Antibody Fv designs against a Streptomyces SsgA family regulator

The target was an SsgA family sporulation and cell division regulator from Streptomyces: MSSVSALIVVRLDATTGQVPLLARFSYDSGAPYEVQAAFFDGPSVLARWHFDRQMLAEGLHRPVGEGDVAFRPRQGSGAGELRVDLRGGCSGPHGQAVLFVEARALAAFLEQTYTVVRAGDEFLDLDKLLEEFLAR

The starting antibody Fv was: VH: QVQLQESGPGLVKPSQTLSLTCSFSGFSLSTRDVGVGWIRQPSGKGLEWLAHIFWDDDKYYNPSLKSRLTISKDTSKNQVSLKITSVTAADTAVYFCAHLDIADGKLKYWGQGTLVTVSS VL: DIQMTQSTSSLSASVGDRVTITCRASQSINKYLNWYQQKPGKAVKLLIYYTSNLESGVPSRFSGSGSGTDYTLTISSLQQEDFATYFCQQVYSMPYTFGQGTKLEIK

A model of the two together, with the target as the first chain:
């Protein structure tokens, strides 16, 4: 059992400029395909999203994604950023949002997740899940 | 039918700014997931990707040249422009613009290219 | 940046020959590789995308294969109109870099 998390300041692209938010990125070996991000405004959680870990990693290099979530590398004045386009379909409160995540911080978090479960080793233990279901 | 055509000055003196325009038809930058890219080819050399711009004005520049490049679009005129500042002889090349598909990185349709020579 | 190497800069062949052009990436690109054809004074033409998908309107004698770092373009029976320069391009990581080209000439 292993988990990792990181706190990363992200920037929400609002009409009046970019607004900083704190985000907690989390990964648990029990759900090896996904990364959870919780976005905060002070003590309040504004939103929670689940991202595919592989898509996050690929998005640091090239545009990926369709539908509700898309990722693109963005050049900034510094080390670069990941652009995240979120569409609120059935789950989003605003319809659309654009966020910028510092690429170096996200890459460091993802590297930690790959030490927990290597790329290509993501699989669920279906026998254990079925065993837990039947034991109830 | 999709067509793209580059226009440029032909001859530019060192240290000046090179300005290029891509005029296209058969698609629009009002269409989601579409972009226009700029590529150059020095004589007898390979292709070098320079920059692209997407329908939503998102831009990406070749990192080795980023400080000298500016890309912009005029969606209503179906035009994309590229400026390269402080040119040298190394900027002598044929310049192409091309339709870019965001999903798979294809450069499906290319212009014929325009030669730009940087000479004193 | 990912470097793309086409080790053969020029290749001579006759009409009807089977021709293979190779392209190597400096790191794995997971099949995100496109092939282009260039003739002097003409617009560049996309042939193949994502390693093996034939672009609409491209003759079926063109095919592509590969994985990891090593990729090939094959022309099964060379035609007169196929004498050109061929470029590979990786689209795995921006900037999307090109190989230096392989010129296919009449023998």
């Amino acid at each position: 059992m292993s988990s990792v998390s990181a706190l990363i300041v992200v920037r929400l692209d609002a009409t009046t400029g970019q607004v900083p938010l704190l985000a907690r990125f989390s990964y648990d070996s029990g759900a090896p395909y996904e990364v959870q991000a919780a976005f905060f405004d002070g003590p309040s959680v504004l939103a929670r999203w689940h991202f595919d870990r592989q898509m996050l990693a690929e998005g640091l290099h090239r545009p990926v994604g369709e539908g509700d979530v898309a990722f693109r590398p963005r050049q900034g004045s510094g080390a670069g950023e990941l652009r995240v386009d979120l569409r609120g379909g059935c789950s989003g409160p605003h319809g659309q949002a654009v966020l910028f995540v510092e690429a170096r911080a996200l890459a460091a978090f993802l590297e930690q997740t790959y030490t927990v479960v290597r790329a290509g080793d993501e699989f669920l233990d279906l026998d254990k899940l079925l065993e837990e279901f039947l034991a109830r | 039918q999709v067509q793209l055509q580059e226009s440029g000055p032909g001859l530019v003196k060192p240290s000046q700014t090179l300005s290029l325009t891509c005029s296209f038809s058969g698609f629009s930058l009002s269409t989601r997931d579409v972009g226009v890219g700029w590529i150059r080819q020095p004589s007898g050399k390979g292709l070098e990707w320079l920059a692209h711009i997407f329908w939503d004005d998102d831009k990406y520049y070749n990192p080795s040249l980023k400080s000298r490049l500016t890309i912009s679009k005029d969606t209503s005129k179906n035009q994309v422009s590229l400026k390269i500042t402080s040119v040298t002889a190394a900027d002598t090349a044929v310049y192409f613009c091309a339709h870019l598909d965001i999903a798979d990185g294809k450069l499906k349709y290319w212009g014929q290219g325009t030669l730009v020579t940087v000479s004193s | 940046d990912i470097q793309m190497t086409q080790s053969t800069s020029s290749l001579s062949a006759s009409v009807g020959d089977r021709v293979t052009i190779t392209c190597r990436a400096s790191q794995s690109i997971n099949k995100y590789l496109n092939w282009y054809q260039q003739k002097p004074g003409k617009a560049v033409k996309l042939l193949i995308y994502y390693t093996s998908n034939l672009e609409s309107g491209v003759p079926s004698r063109f095919s592509g294969s590969g994985s990891g770092t090593d990729y090939t373009l094959t022309i099964s029976s060379l035609q007169q109109e196929d004498f050109a320069t061929y470029f590979c391009q990786q689209v795995y990581s921006m900037p999307y870099t090109f190989g230096q080209g392989t010129k296919l000439e009449i023998k």

The target site combined a largely nonpolar patch (Pro63, Val64, Gly65, Ala70) with a group of arginines (Arg72, Arg74, Arg83, Arg87), and also included Glu58, His61, Arg62, Gln75 and Asp85. Numbering is sequential along each chain and follows no antibody scheme. All structures and binding outcomes here were computed, and none was measured.

The first candidate combined heavy-chain K59R and Y60G with light-chain Y92K, and predicted affinity decreased sharply. In the starting design, heavy-chain Tyr60 lay against target Gln75, which Lys59 only grazed, and light-chain Tyr92 made a backbone hydrogen bond to target Arg62. The candidate could not be placed reliably. Losing a ring and adding positive charge near an arginine were both plausible causes. The starting design remained the baseline.

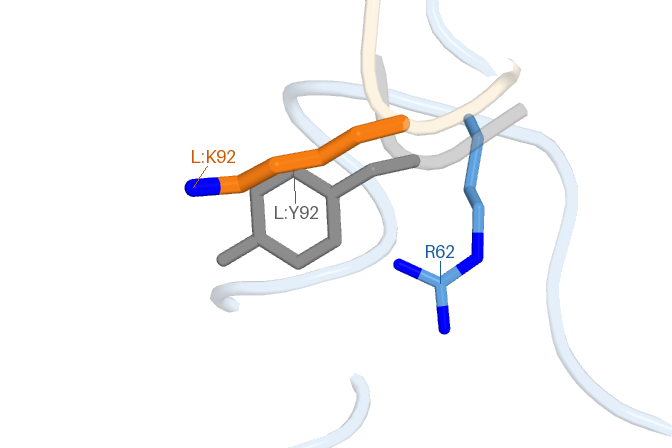
Light-chain Y92K is overlaid on the earlier pose near target Arg62, with the old side chain gray, the new one orange and the target blue. Here and below, any dashes link polar atoms that lie close in one sampled model; the description keeps to bonds found in a majority of the models.

Heavy-chain Y60W with light-chain S93V left predicted affinity about the same. Tryptophan took over the packing against target Gln75, and valine that against target His61. Elsewhere, gains such as a salt bridge from heavy-chain Asp33 to target Arg87 may have offset lost light-chain hydrogen bonds to target Arg62. Neither swap was kept.

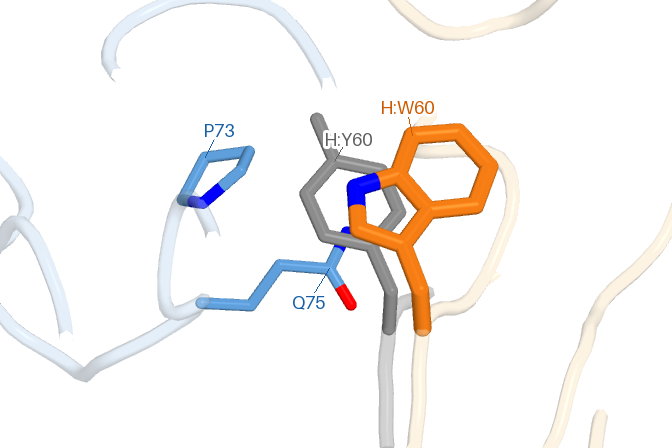
Heavy-chain Y60W is shown with target Pro73 and Gln75.

Pairing heavy-chain I102A with light-chain Y96L was expected to hurt badly, so the baseline stayed. Ile102, in CDR-H3, had rested on target Pro63 and Arg72, while Tyr96 only brushed target Arg62 and Pro63. No dependable pose emerged, but alanine was probably too short to replace the isoleucine's packing.

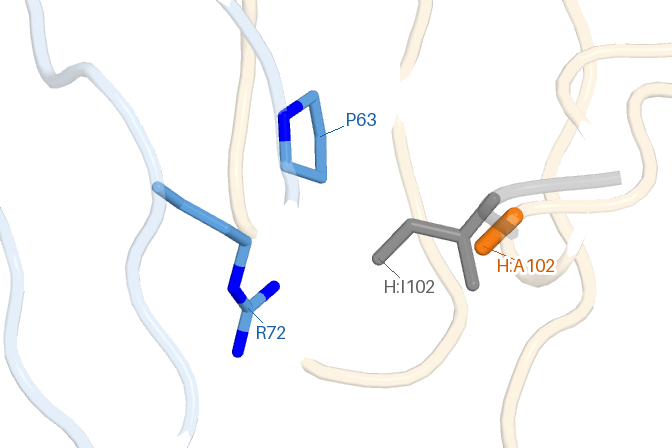
Heavy-chain I102A is overlaid on the earlier pose beside target Pro63 and Arg72.

Heavy-chain D56S and Y60W together lowered predicted affinity steeply and were dropped. Asp56, in CDR-H2, had formed salt bridges with target Arg72 and Arg83, which neutral serine cannot do. The new pose was uncertain, but the earlier tolerance of Y60W made the missing charge the likelier cause.

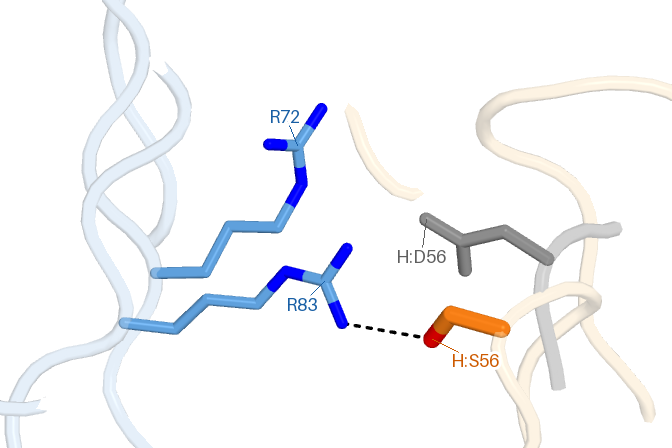
Heavy-chain D56S appears with target Arg72 and Arg83.

With heavy-chain Y60W and A103F, predicted affinity increased, and this candidate became the baseline. Ala103, in CDR-H3, had made no stable contact, whereas phenylalanine spread across target Pro63, Val64, Gly65 and Ala70. Trp60 stayed against target Gln75, and heavy-chain Asp33 again paired with target Arg87. Covering the nonpolar patch with a broad ring seemed the main benefit, although A103F was never tested alone.

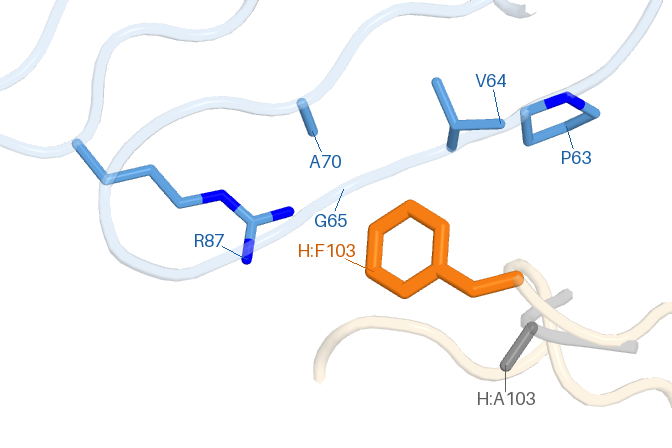
Heavy-chain A103F is shown with target Pro63, Val64, Gly65, Ala70 and Arg87.

Adding heavy-chain F54W and D58E was expected to help, and both CDR-H2 swaps were carried forward. Asp58 had paired with target Arg72; the longer glutamate bridged to target Arg74 and Arg83 instead. Since heavy-chain Asp56 still held Arg72, the loop's negative charge may have been better spread over the arginines. Position 54 made only glancing contact with either ring.

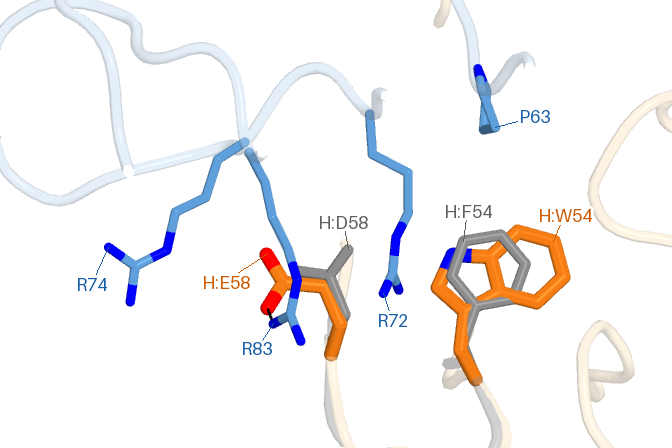
Heavy-chain D58E and F54W appear with target Pro63, Arg72, Arg74 and Arg83.

Heavy-chain I102Y plus light-chain Y96W caused a large decrease in predicted affinity and was set aside. In the baseline, Ile102 sat against target Pro63 and Arg72, and Tyr96 against target Arg62. Both replacements were bulkier and may have crowded the interface, though there was no trustworthy pose to confirm it.

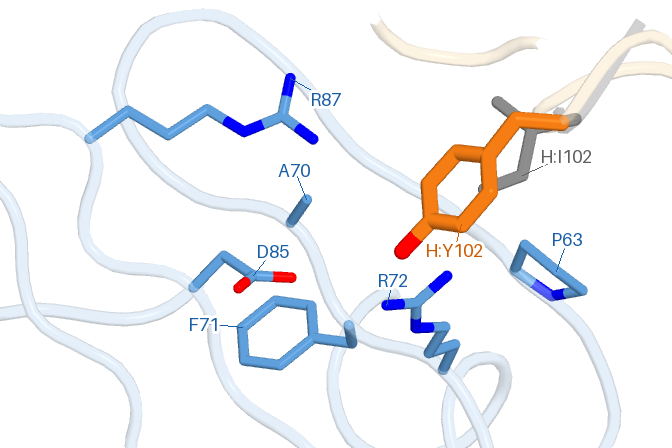
Heavy-chain I102Y is drawn among target residues including Pro63, Ala70 and Arg72.

The candidate carrying heavy-chain D56R and I102P was expected to hurt binding severely and was not kept. Its placement was unresolved. Arginine put a positive charge where Asp56 had paired with target Arg72 and Arg83, inviting repulsion. Proline may also have bent CDR-H3 and disturbed the packing against target Pro63 and Arg72.

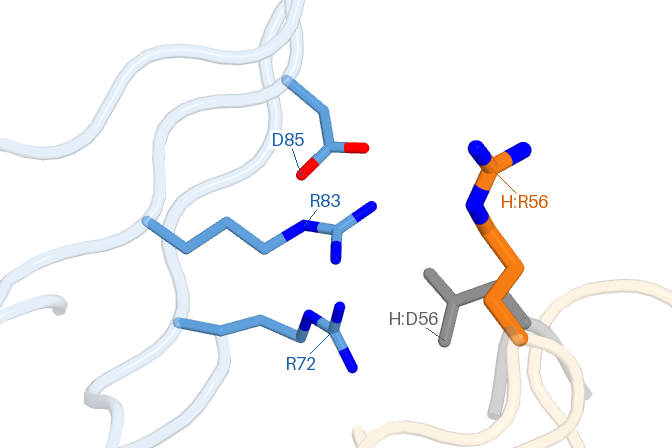
Heavy-chain D56R is shown with target Arg72, Arg83 and Asp85.

Light-chain M94D and Y96L, both in CDR-L3, decreased predicted affinity, leaving the baseline unchanged. Met94 had shared a backbone hydrogen bond with target His61 and leaned on Pro63, but aspartate merely grazed His61. Leucine lost the tyrosine's contact with target Arg62, whose hydrogen bonds shifted to other partners. Reduced packing was a possible explanation.

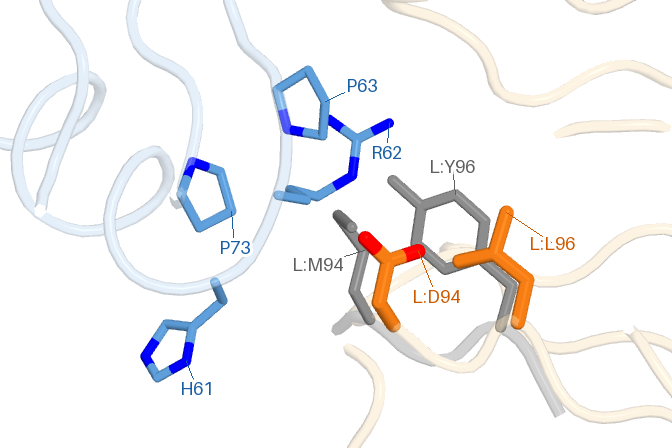
Light-chain M94D and Y96L appear with target His61, Arg62, Pro63 and Pro73.

Heavy-chain W54Y with F103L was expected to hurt and was discarded. Leucine still reached target Pro63 and Val64, but not Gly65 or Ala70. Tyr54 settled against target Arg72, while heavy-chain Ile102 lost that contact. The result suggested that position 103 needed breadth as well as hydrophobicity, though either swap could have contributed.

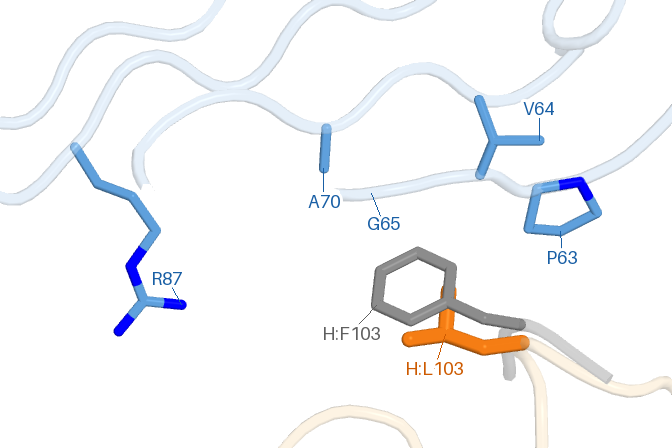
Heavy-chain F103L is drawn with target Pro63, Val64, Gly65, Ala70 and Arg87.

Heavy-chain D101E and D104S, together with light-chain M94S, increased predicted affinity and entered the baseline. Position 101 had no stable contact before or after, Ser104 only skimmed target Arg62, and Ser94 gave up the methionine's contacts with target His61 and Pro63. These local changes did not explain the gain.

Nearby, target Arg62 traded hydrogen bonds with light-chain Tyr32 and Tyr92 for backbone bonds with heavy-chain Phe103 and light-chain Val91, and Tyr32 turned to target Glu58. The same shift had accompanied M94D and Y96L, however, so it was not sufficient by itself.

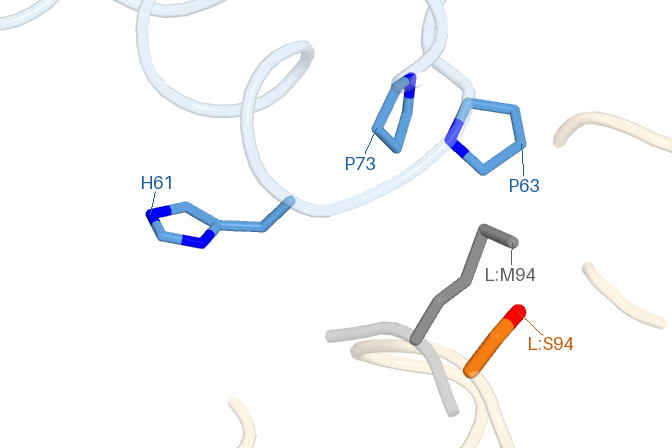
Light-chain M94S is shown with target His61, Pro63 and Pro73.

Heavy-chain W60Y and F103A restored two starting residues, and predicted affinity decreased greatly, so the baseline stood. Ala103 kept the backbone hydrogen bond to target Arg62 but uncovered the nonpolar patch, and heavy-chain Asp33 lost its bridge to target Arg87. Tyr60 still met target Gln75 and added a hydrogen bond to the Pro73 backbone, which pointed to the missing phenyl ring as the larger cost.

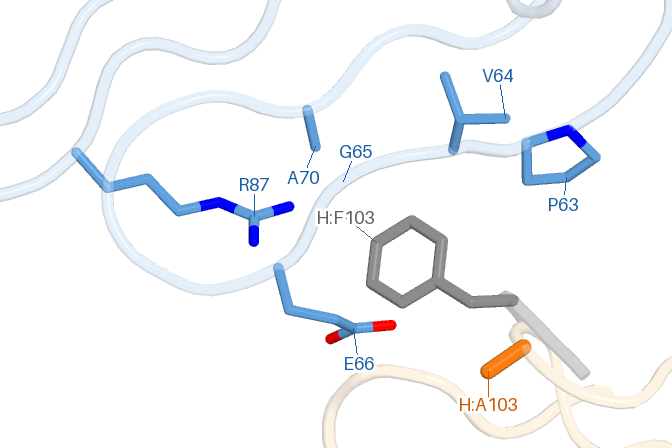
Heavy-chain F103A appears among target residues including Pro63, Val64, Gly65 and Ala70.

Combining heavy-chain F103P with light-chain Y32W and Y92R was expected to hurt greatly, and none was retained. Trp32 preserved the contacts with target Glu58 and Arg62, and Arg92 gained a salt bridge to that glutamate and a hydrogen bond to target His61. Proline, however, left the nonpolar patch bare, and the new polar contacts apparently could not compensate.

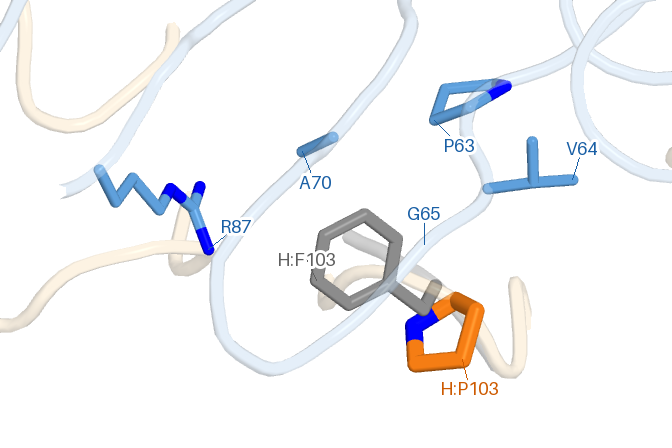
Heavy-chain F103P is shown with target Pro63, Val64, Gly65, Ala70 and Arg87.

After heavy-chain W55D and E58W plus light-chain S93L, predicted affinity decreased, and the baseline held. Asp55 replaced ring packing against target Arg72 with a salt bridge, and Leu93 made fuller contact with target His61. Trp58 lay against target Arg74 but forfeited the bridges to Arg74 and Arg83, and heavy-chain Tyr61 lost its backbone bond to target Gln75. More charge at Arg72 seemed a poor trade for these losses.

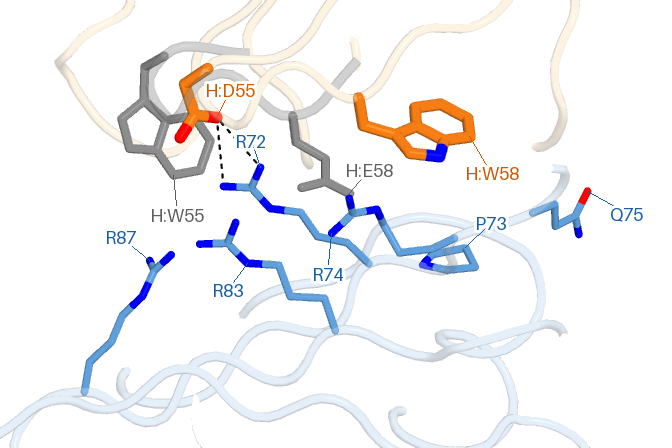
Heavy-chain E58W and W55D are drawn with target residues including Arg72, Arg74 and Arg83.

Heavy-chain W55Y and W60S were expected to hurt and were left out. The tryptophans had pressed against target Arg72 and Gln75, respectively. Tyr55 only brushed target Arg72 and Arg87, and Ser60 made no lasting contact, suggesting that large rings supplied useful surface against these long polar side chains.

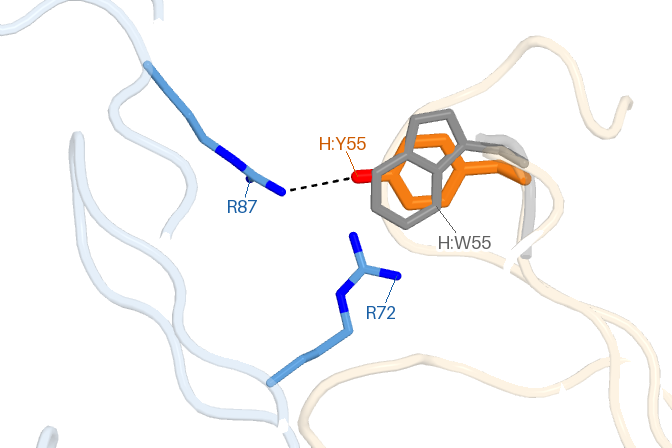
Heavy-chain W55Y appears with target Arg72 and Arg87.

A candidate with heavy-chain W54Q and light-chain Y32W and V91Y showed a steep decrease in predicted affinity and was not adopted. Trp54 had only grazed target Arg72, whereas Tyr32 and Val91 both engaged target Arg62. No reliable pose was found. Larger rings may have crowded that arginine, or removing Trp54 may have unsettled CDR-H2.

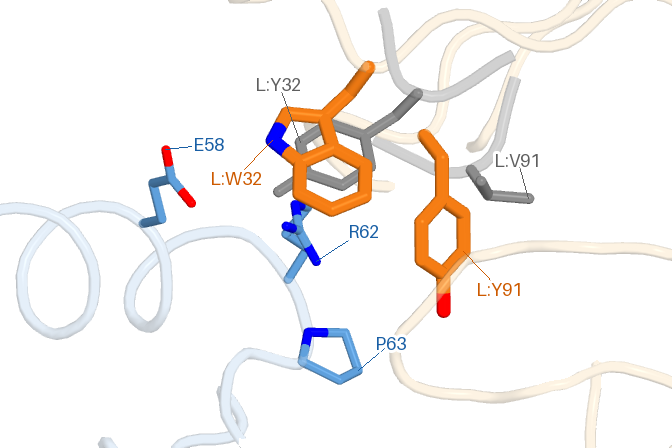
Light-chain Y32W and V91Y are shown with target Glu58, Arg62 and Pro63.

The best design carried heavy-chain F54W, D58E, Y60W, D101E, A103F and D104S with light-chain M94S, and its predicted affinity was far above that of the start: VH: QVQLQESGPGLVKPSQTLSLTCSFSGFSLSTRDVGVGWIRQPSGKGLEWLAHIWWDDEKWYNPSLKSRLTISKDTSKNQVSLKITSVTAADTAVYFCAHLEIFSGKLKYWGQGTLVTVSS VL: DIQMTQSTSSLSASVGDRVTITCRASQSINKYLNWYQQKPGKAVKLLIYYTSNLESGVPSRFSGSGSGTDYTLTISSLQQEDFATYFCQQVYSSPYTFGQGTKLEIK

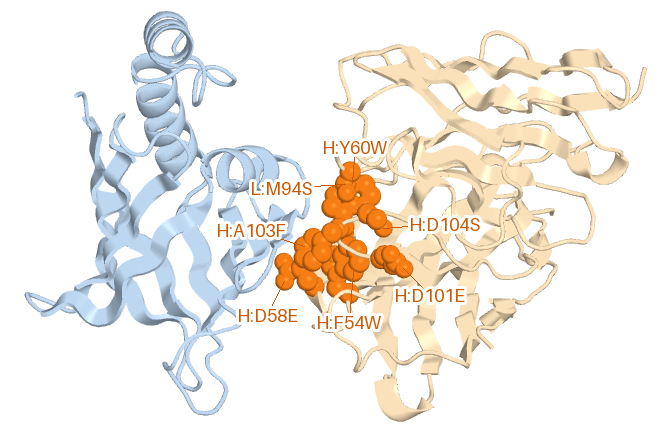
The final complex is shown with the target pale blue, the binder pale orange and the side chains that differ from the start as orange spheres.

Overall, the predictions favored hydrophobic packing from CDR-H3 beside acidic and aromatic residues from CDR-H2. Heavy-chain Phe103 covered the target's nonpolar patch, with Ile102 against target Pro63 and Arg72. Heavy-chain Asp56 and Glu58, joined by Asp33 from CDR-H1, paired with the target's arginine group, while heavy-chain Trp55 and a ring at position 60 lay against target Arg72 and Gln75. Light-chain Tyr32 and backbone bonds from light-chain Val91 and heavy-chain Phe103 held target Arg62.

The predictions disfavored candidates that shrank heavy-chain 103, replaced heavy-chain Ile102, removed the acid at heavy-chain 56 or 58, or put small residues at heavy-chain 55 or 60. Those that replaced light-chain Tyr32 or Tyr96 also fared worse. Because every candidate carried several swaps, these preferences for single positions remained inferences.